User: I have a 90-residue minibinder designed against a DUF4440 domain-containing protein from Spongiibacter.

Target: METLLAERDIQQQLIRFARAMDARDWAAMAAILSDDAVADFGLGPVVGRDEVVASIRPYLEACGPSQHLLGNFLIEVRGDSAYSETYVADLHLSKDPASELSFRTLGNYSDRWVRRDGVWLLCSRHKDNRATVGSMDVFSR

Starting design: MKVKAMKMKIGPFDALIFEDEDGNLLGVKADPVDEKIIELFEDGKFYPGEIEDAEDPDYYRIRVVIDEEEGEEVEFEVPKEAVKFLNLLI

This is the structural model for those sequences.
Amino acid sequence: METLLAERDIQQQLIRFARAMDARDWAAMAAILSDDAVADFGLGPVVGRDEVVASIRPYLEACGPSQHLLGNFLIEVRGDSAYSETYVADLHLSKDPASELSFRTLGNYSDRWVRRDGVWLLCSRHKDNRATVGSMDVFSR
Amino acid sequence: MKVKAMKMKIGPFDALIFEDEDGNLLGVKADPVDEKIIELFEDGKFYPGEIEDAEDPDYYRIRVVIDEEEGEEVEFEVPKEAVKFLNLLI
Repeated sequence: METLLAERDIQQQLIRFARAMDARDWAAMAAILSDDAVADFGLGPVVGRDEVVASIRPYLEACGPSQHLLGNFLIEVRGDSAYSETYVADLHLSKDPASELSFRTLGNYSDRWVRRDGVWLLCSRHKDNRATVGSMDVFSR
Repeated sequence: MKVKAMKMKIGPFDALIFEDEDGNLLGVKADPVDEKIIELFEDGKFYPGEIEDAEDPDYYRIRVVIDEEEGEEVEFEVPKEAVKFLNLLI
């Protein structure tokens, strides 16, 4: 019972994070991250809630509409800690509605979670861009 | 290998990002690159370029067209170990 509720709550936090990205709701994103959250984009660790948000925000503010669809959840809960694997199909379009440019990945999130004060927080994220399609031109200013 | 190059901040790091024709992303921190070269890049602007093996097998040679109309190009080398695949959280 407690494990099933934790799995549901973690899946909701995954969904809220994806929706926060698409809505450009940085406060909602920050609320999901632990204060000591860590992400690694390939050039070394980014440490801290604010630094993780800052590493995402400029790109999503530079492009037009985006959508992060999640699926194929695997969630493993061990007490107040958890691990998840989630496929993400993310699409990014240009701000220019006449542009045919897009950027998308066949991505996977490998995430670690901690429960603090009854809330599951994302404390570590690694994204594996299993395949990338389109162009970073959608993020060009 | 043909690429598009861009100077961007990735978390706390100023970096050069290279996108190949398949959309794969490579990056190198700006610190090991000559400051005079880094200053030529406008943030968030794409520049056509190429990455190839340098004469030293442990280095890449990178060439970037800074101004197509004026024909301005820069060429520099970076250790291959400093170039990483990027997985941006975007």

How does it sit on the target?

Advisor: Its C-terminal loop lies against target F41, L43, Y59 and K127, with binder N87 making a backbone hydrogen bond to target F41. On the first strand, binder M8 and I10 meet target Y59 and F41, respectively. Binder K4, E19, L25 and F46 gather around target S135, M136 and D137. All structures and binding changes here are computed predictions, unconfirmed by measurement.

User: What does I90→H do?

Advisor: Predicted affinity falls, so the starting design remains the current lead. Binder I90 rests against target Y59, F103 and F139, while its backbone hydrogen-bonds to target H68 and H92. Polar histidine may suit those aromatic neighbours less well, but the variant cannot be placed reliably.

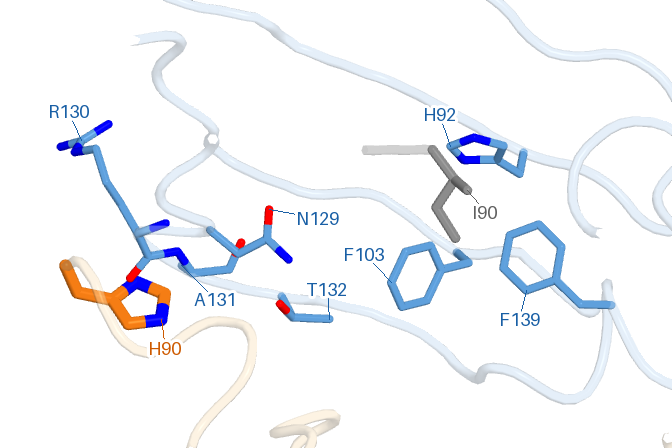
I90→H is overlaid on the earlier pose near target H92, F103 and F139, with the old side chain gray, the new one orange and target residues blue. Each close-up shows one of several predicted models, with close polar atoms joined by dashes; the discussion ignores those that don't recur across predictions.

User: And G23→V?

Advisor: Predicted binding is stronger, and this becomes the current lead. Glycine on the binder's third strand only grazes target T132, whereas valine packs against target T132 and G134, probably filling empty space. Binder L25 also gains contact with target F103, though binder E19 stops packing against target M136.

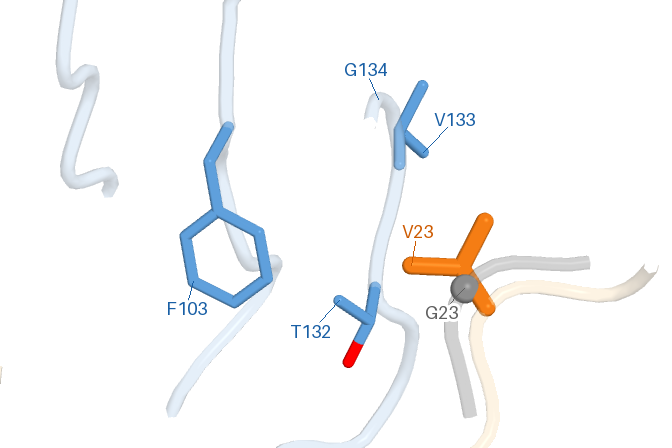
G23→V is shown with target F103, T132, V133 and G134.

User: What about M8→V + N87→D + L89→T + I90→V?

Advisor: Predicted affinity falls sharply, and no dependable pose emerges. In the current lead, binder M8 touches target P58 and Y59, N87 and L89 engage target F41 and K127, and I90 meets target aromatic rings. Shortening three nonpolar side chains while adding a charge may loosen that fit, but the effects cannot be separated.

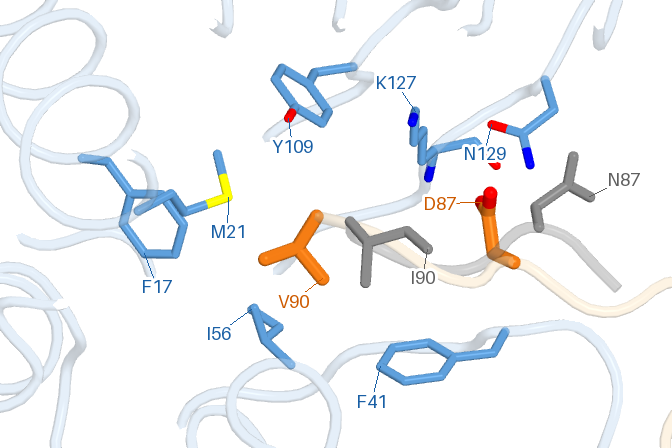
I90→V and N87→D are overlaid on the earlier pose near target F41, I56, K127 and N129.

User: How does I10→V fare?

Advisor: Predicted affinity rises greatly, and V10 joins V23 in the current lead. Isoleucine on the first strand contacts target F41; valine contacts both F41 and L43. The smaller branched side chain may let this region settle closer, since binder F13 gains target G44 and binder L86 gains target G42. Binder F46 and I90 lose contact with target S140 and F103, respectively.

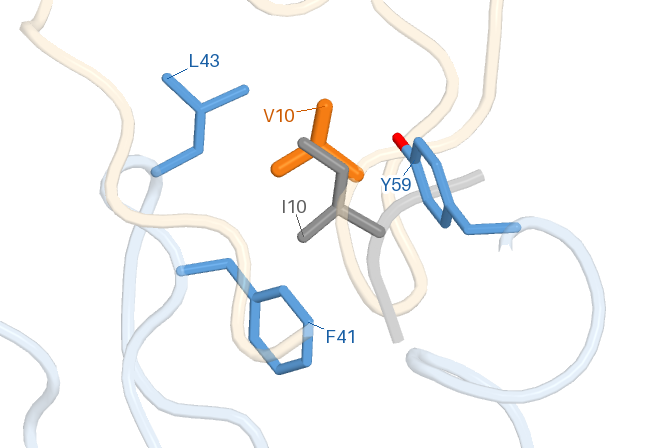
I10→V is shown with target F41, L43 and Y59.

User: What happens with M6→F + V10→F + A15→K + I17→L?

Advisor: By the model, this variant is far less likely to bind. These strand positions face target S140, F41, L43 and M136, respectively. Phenylalanine might crowd the space binder V10 occupies, and lysine would bring charge near nonpolar target L43. Without a trustworthy pose, both remain guesses.

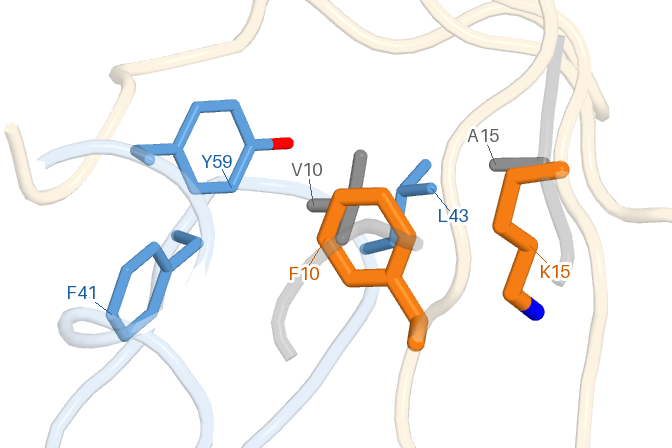
V10→F and A15→K are overlaid on the earlier pose near target F41, L43 and Y59.

User: And M8→V + L86→S + L88→F + I90→V?

Advisor: Predicted binding is much weaker, with the placement uncertain. Binder M8, L88 and I90 all touch target Y59 in the current lead, while binder L86 covers target G42 and L43. Reshaping the group around that tyrosine and putting a polar serine beside the leucine may disrupt nonpolar packing.

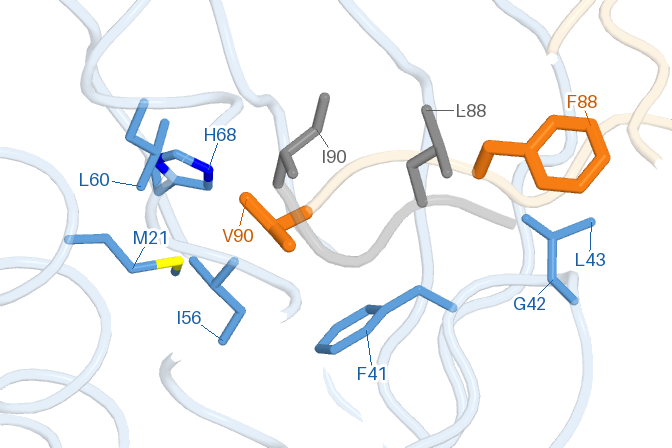
I90→V and L88→F are shown with target F41, L43, I56 and L60.

User: What does K4→L + E19→L + V23→S + F46→N give?

Advisor: A steep fall in predicted affinity, with no reliable pose. Leucines cannot reproduce the side-chain hydrogen bonds from binder K4 and E19 to target S135, or K4's salt bridge to target D137. The other edits put polar groups where binder V23 meets target T132 through G134 and binder F46 meets target M136 and D137. Any of these could contribute.

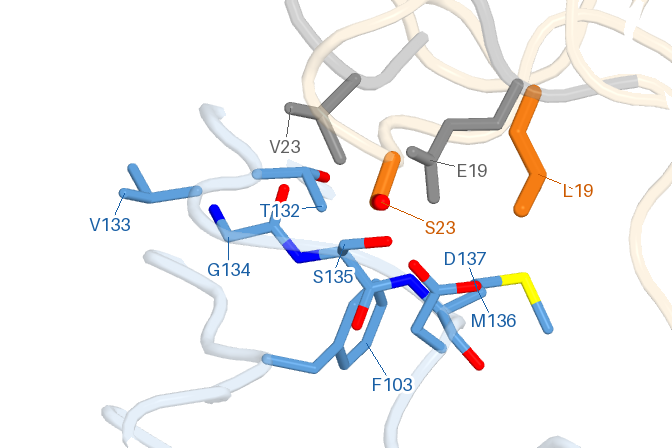
V23→S and E19→L are overlaid on the earlier pose along target T132 through D137.

User: How about L25→Y + G44→Q + L88→Q + L89→N?

Advisor: Binding becomes much less likely in the model, which cannot settle on a placement. Binder L25 covers target F103 and M136, binder L88 and L89 both touch target F41, and binder G44 shares a backbone hydrogen bond with target R141. Added polarity against nonpolar surfaces is a plausible cost, as is losing glycine's flexibility.

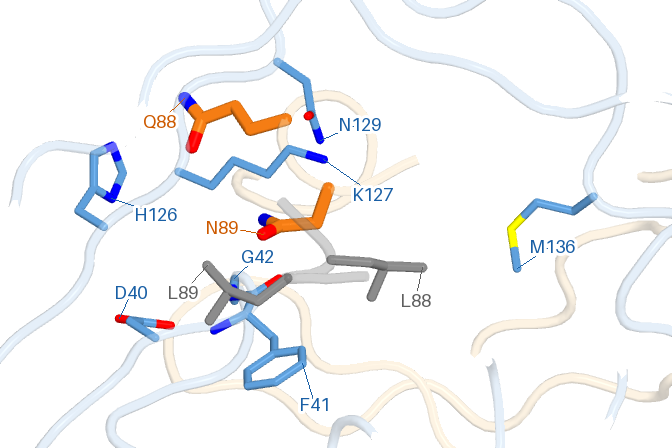
L89→N and L88→Q are overlaid on the earlier pose near target F41, K127 and M136.

User: And V23→G + F85→K + L86→V + I90→V?

Advisor: Predicted binding is far weaker, so the current lead stays. Binder K85 forms a salt bridge with target D128, where phenylalanine only brushed target G42, but packing suffers elsewhere. Binder G23 gives up the earlier gain along target T132 through G134, V86 loses target G42, and L88 loses target F41 and M136. Binder V90 keeps target Y59 and F139, with its backbone now bonding to target K127. The new charge pair apparently cannot offset the losses.

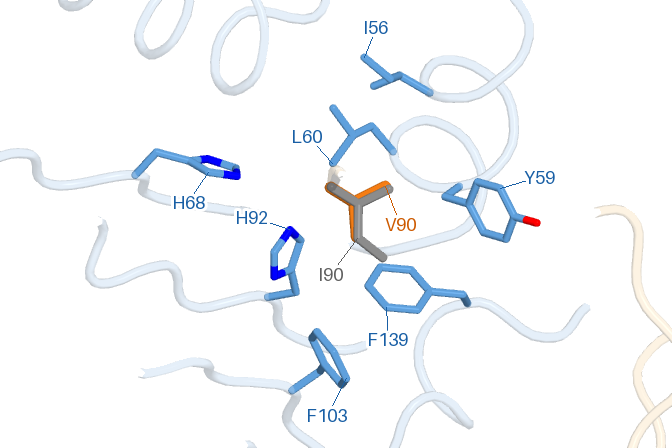
I90→V is shown with target Y59, L60, H92 and F139.

User: What does L25→M do?

Advisor: Predicted affinity falls. Methionine on the third strand touches target F103 and M136, just as leucine does, so local contacts don't explain it. The cost may be indirect: binder E19 loses its hydrogen bond to target S135, and binder L88 and I90 lose target M136 and I56, respectively. L25 is retained.

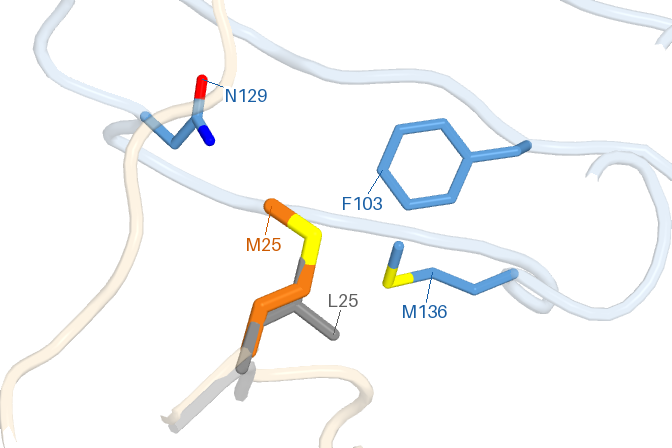
L25→M is shown with target F103, N129 and M136.

User: And F46→L?

Advisor: This variant is more likely to bind, by the model, and becomes the current lead. Leucine in this binder loop keeps phenylalanine's contacts with target M136 and D137 and adds S140. Binder M6 also gains target M136 and F139, and binder M8 gains target P58, although binder L88 loses target M136. A smaller nonpolar residue may give the first strand room to fit.

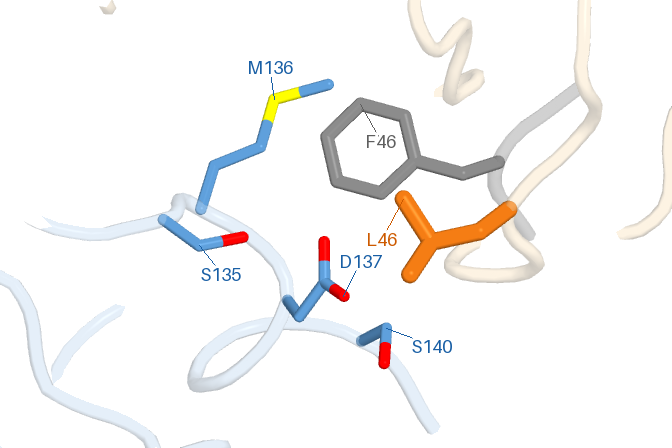
F46→L is shown with target S135, M136, D137 and S140.

User: What about V3→A + K9→F + L46→F + L88→N?

Advisor: Predicted affinity drops a long way, leaving the new contacts uncertain. Binder V3 has no steady target contact, while K9's backbone and L88's side chain both engage target Y59. Restoring binder F46 undoes a favorable edit, and asparagine may cover that tyrosine poorly, but their shares are unknown.

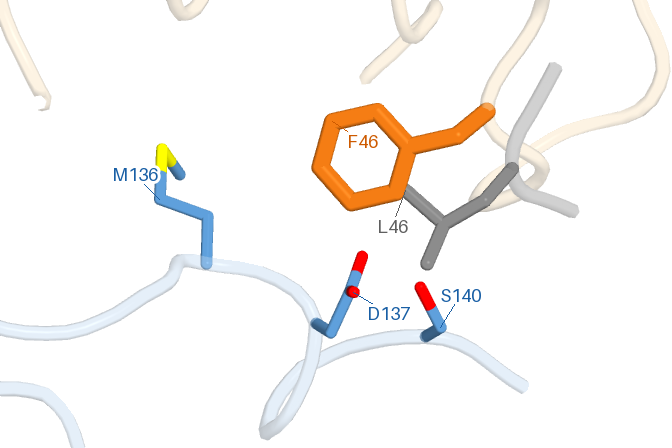
L46→F is shown with target M136, D137 and S140.

User: How does E19→I fare?

Advisor: Predicted binding is much weaker, with no convincing pose. Binder E19, on the second strand, lies against target S135 and hydrogen-bonds to the backbone of target M136. Isoleucine removes a negative charge close to target D137, which might seem helpful, but its side chain cannot make that bond. The bond probably matters more than the repulsion.

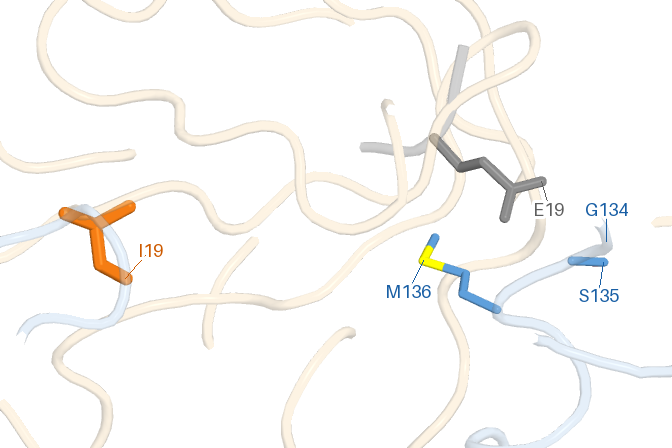
E19→I is overlaid on the earlier pose near target G134, S135 and M136.

User: And K4→V?

Advisor: The model makes this variant far less likely to bind and gives it no secure placement. Binder K4 reaches from the first strand to hydrogen-bond with target S135 and form a salt bridge with target D137. Short, uncharged valine can do neither, suggesting that lysine is a polar anchor.

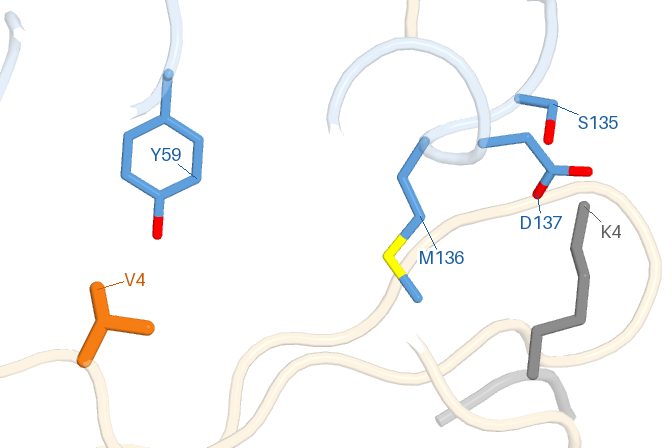
K4→V is overlaid on the earlier pose near target S135, M136 and D137.

User: What happens with F13→Y + A30→V + F85→P + L89→G?

Advisor: Predicted affinity rises, and all four edits enter the current lead. Binder Y13 keeps phenylalanine's packing against target L43 and G44 and adds a hydrogen bond to the backbone of target P45. Binder position 30 still has no steady target contact, and position 85 still only skims the surface. G89 gives up leucine's packing against target F41, R125 and K127.

Proline and glycine may reshape the binder's tail: N87 gains packing against target F41 and a hydrogen bond to target D40's backbone, while I90 loses its bonds to target H68 and H92. No single edit can take the credit.

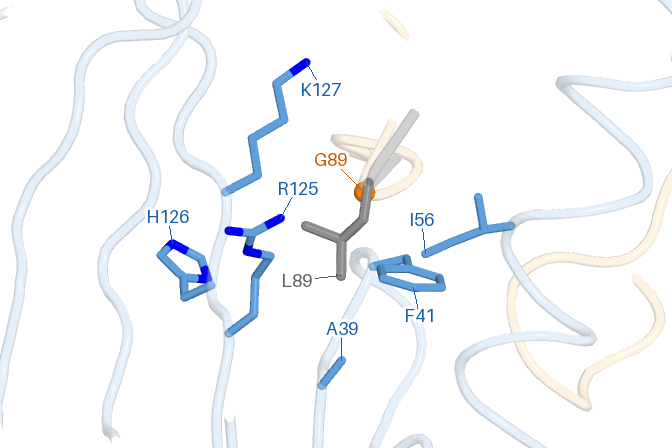
L89→G is shown with target F41, I56, R125 and K127.

User: How about Y13→M + F18→M + N87→Y + I90→Q?

Advisor: Predicted binding weakens greatly. Binder M13 loses tyrosine's hold on target L43 through P45, while position 18 only brushes target M136 either way. Binder Y87 keeps the backbone bond to target F41 but loses the bonds to target D40 and N129. Binder Q90 leaves target Y59, L60, H92 and F139 for F41, I56 and Y109. Lost hydrogen bonds and a displaced tail could both contribute.

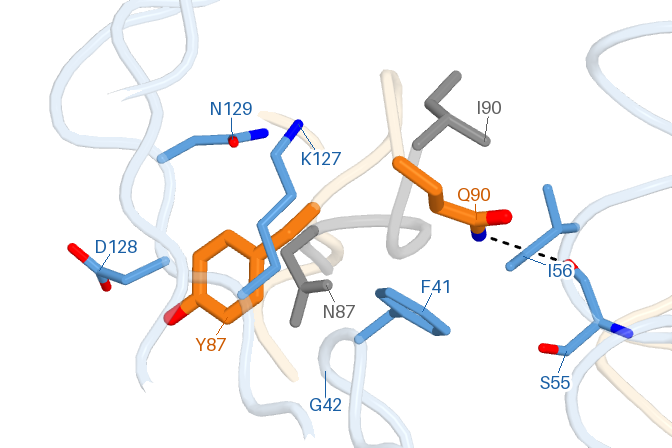
I90→Q and N87→Y are shown with target F41, I56, K127 and N129.

User: And M6→V?

Advisor: Predicted affinity falls, so M6 stays. Methionine on the binder's first strand spans target M136, F139 and S140, while valine reaches only M136. Binder M8 and I17 also lose target P58 and Y59, respectively. Despite new hydrogen bonds in the tail, the shorter reach appears costly.

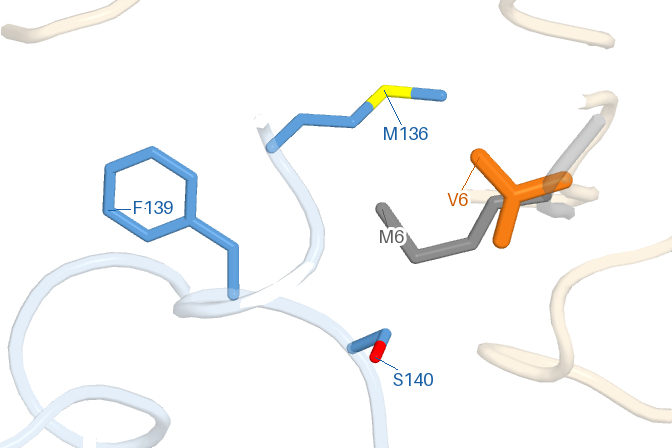
M6→V is shown with target M136, F139 and S140.

User: Which design comes out best overall?

Advisor: The one carrying I10→V + F13→Y + G23→V + A30→V + F46→L + F85→P + L89→G. Its predicted binding is far stronger than the starting design's, and its interface is modelled with confidence.

Final design: MKVKAMKMKVGPYDALIFEDEDVNLLGVKVDPVDEKIIELFEDGKLYPGEIEDAEDPDYYRIRVVIDEEEGEEVEFEVPKEAVKPLNLGI

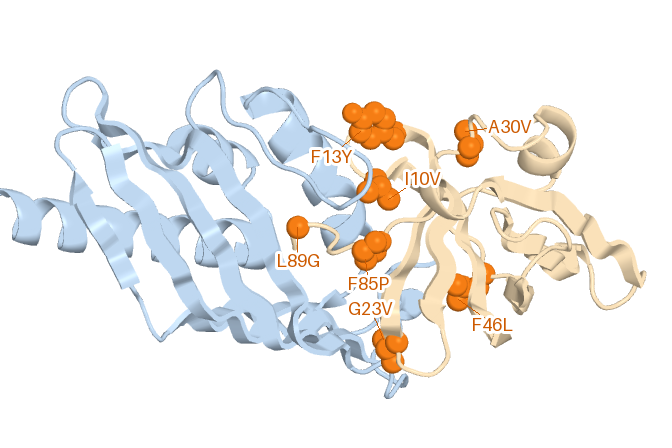
The final complex is shown with the target pale blue, the binder pale orange and side chains that differ from the start as orange spheres.

User: What does this target want from a binder?

Advisor: The predictions favor closely fitted nonpolar packing held by polar anchors. Around target S135 through S140, they favor lysine at binder position 4, glutamate at 19, a long methionine at 6 and leucine over phenylalanine at 46. Valine suits binder position 23 against target T132 through G134, and position 10 against target F41 and L43. Leucine is preferred to methionine at binder position 25, beside target F103 and M136.

In the binder's tail, they favor nonpolar I90 near target Y59 and F139. Support for hydrogen-bonding N87 and nonpolar L86 and L88, like that for Y13 on the second strand, comes only from combined edits. Binder position 89 can do without a large side chain, at least alongside its accompanying edits.

The predictions argue against replacing the polar anchors with nonpolar residues, shortening binder M6, or putting polar side chains at binder positions 88 and 90. Size needs matching to each site, since adding a side chain helps at 23 while trimming one helps at 10 and 46.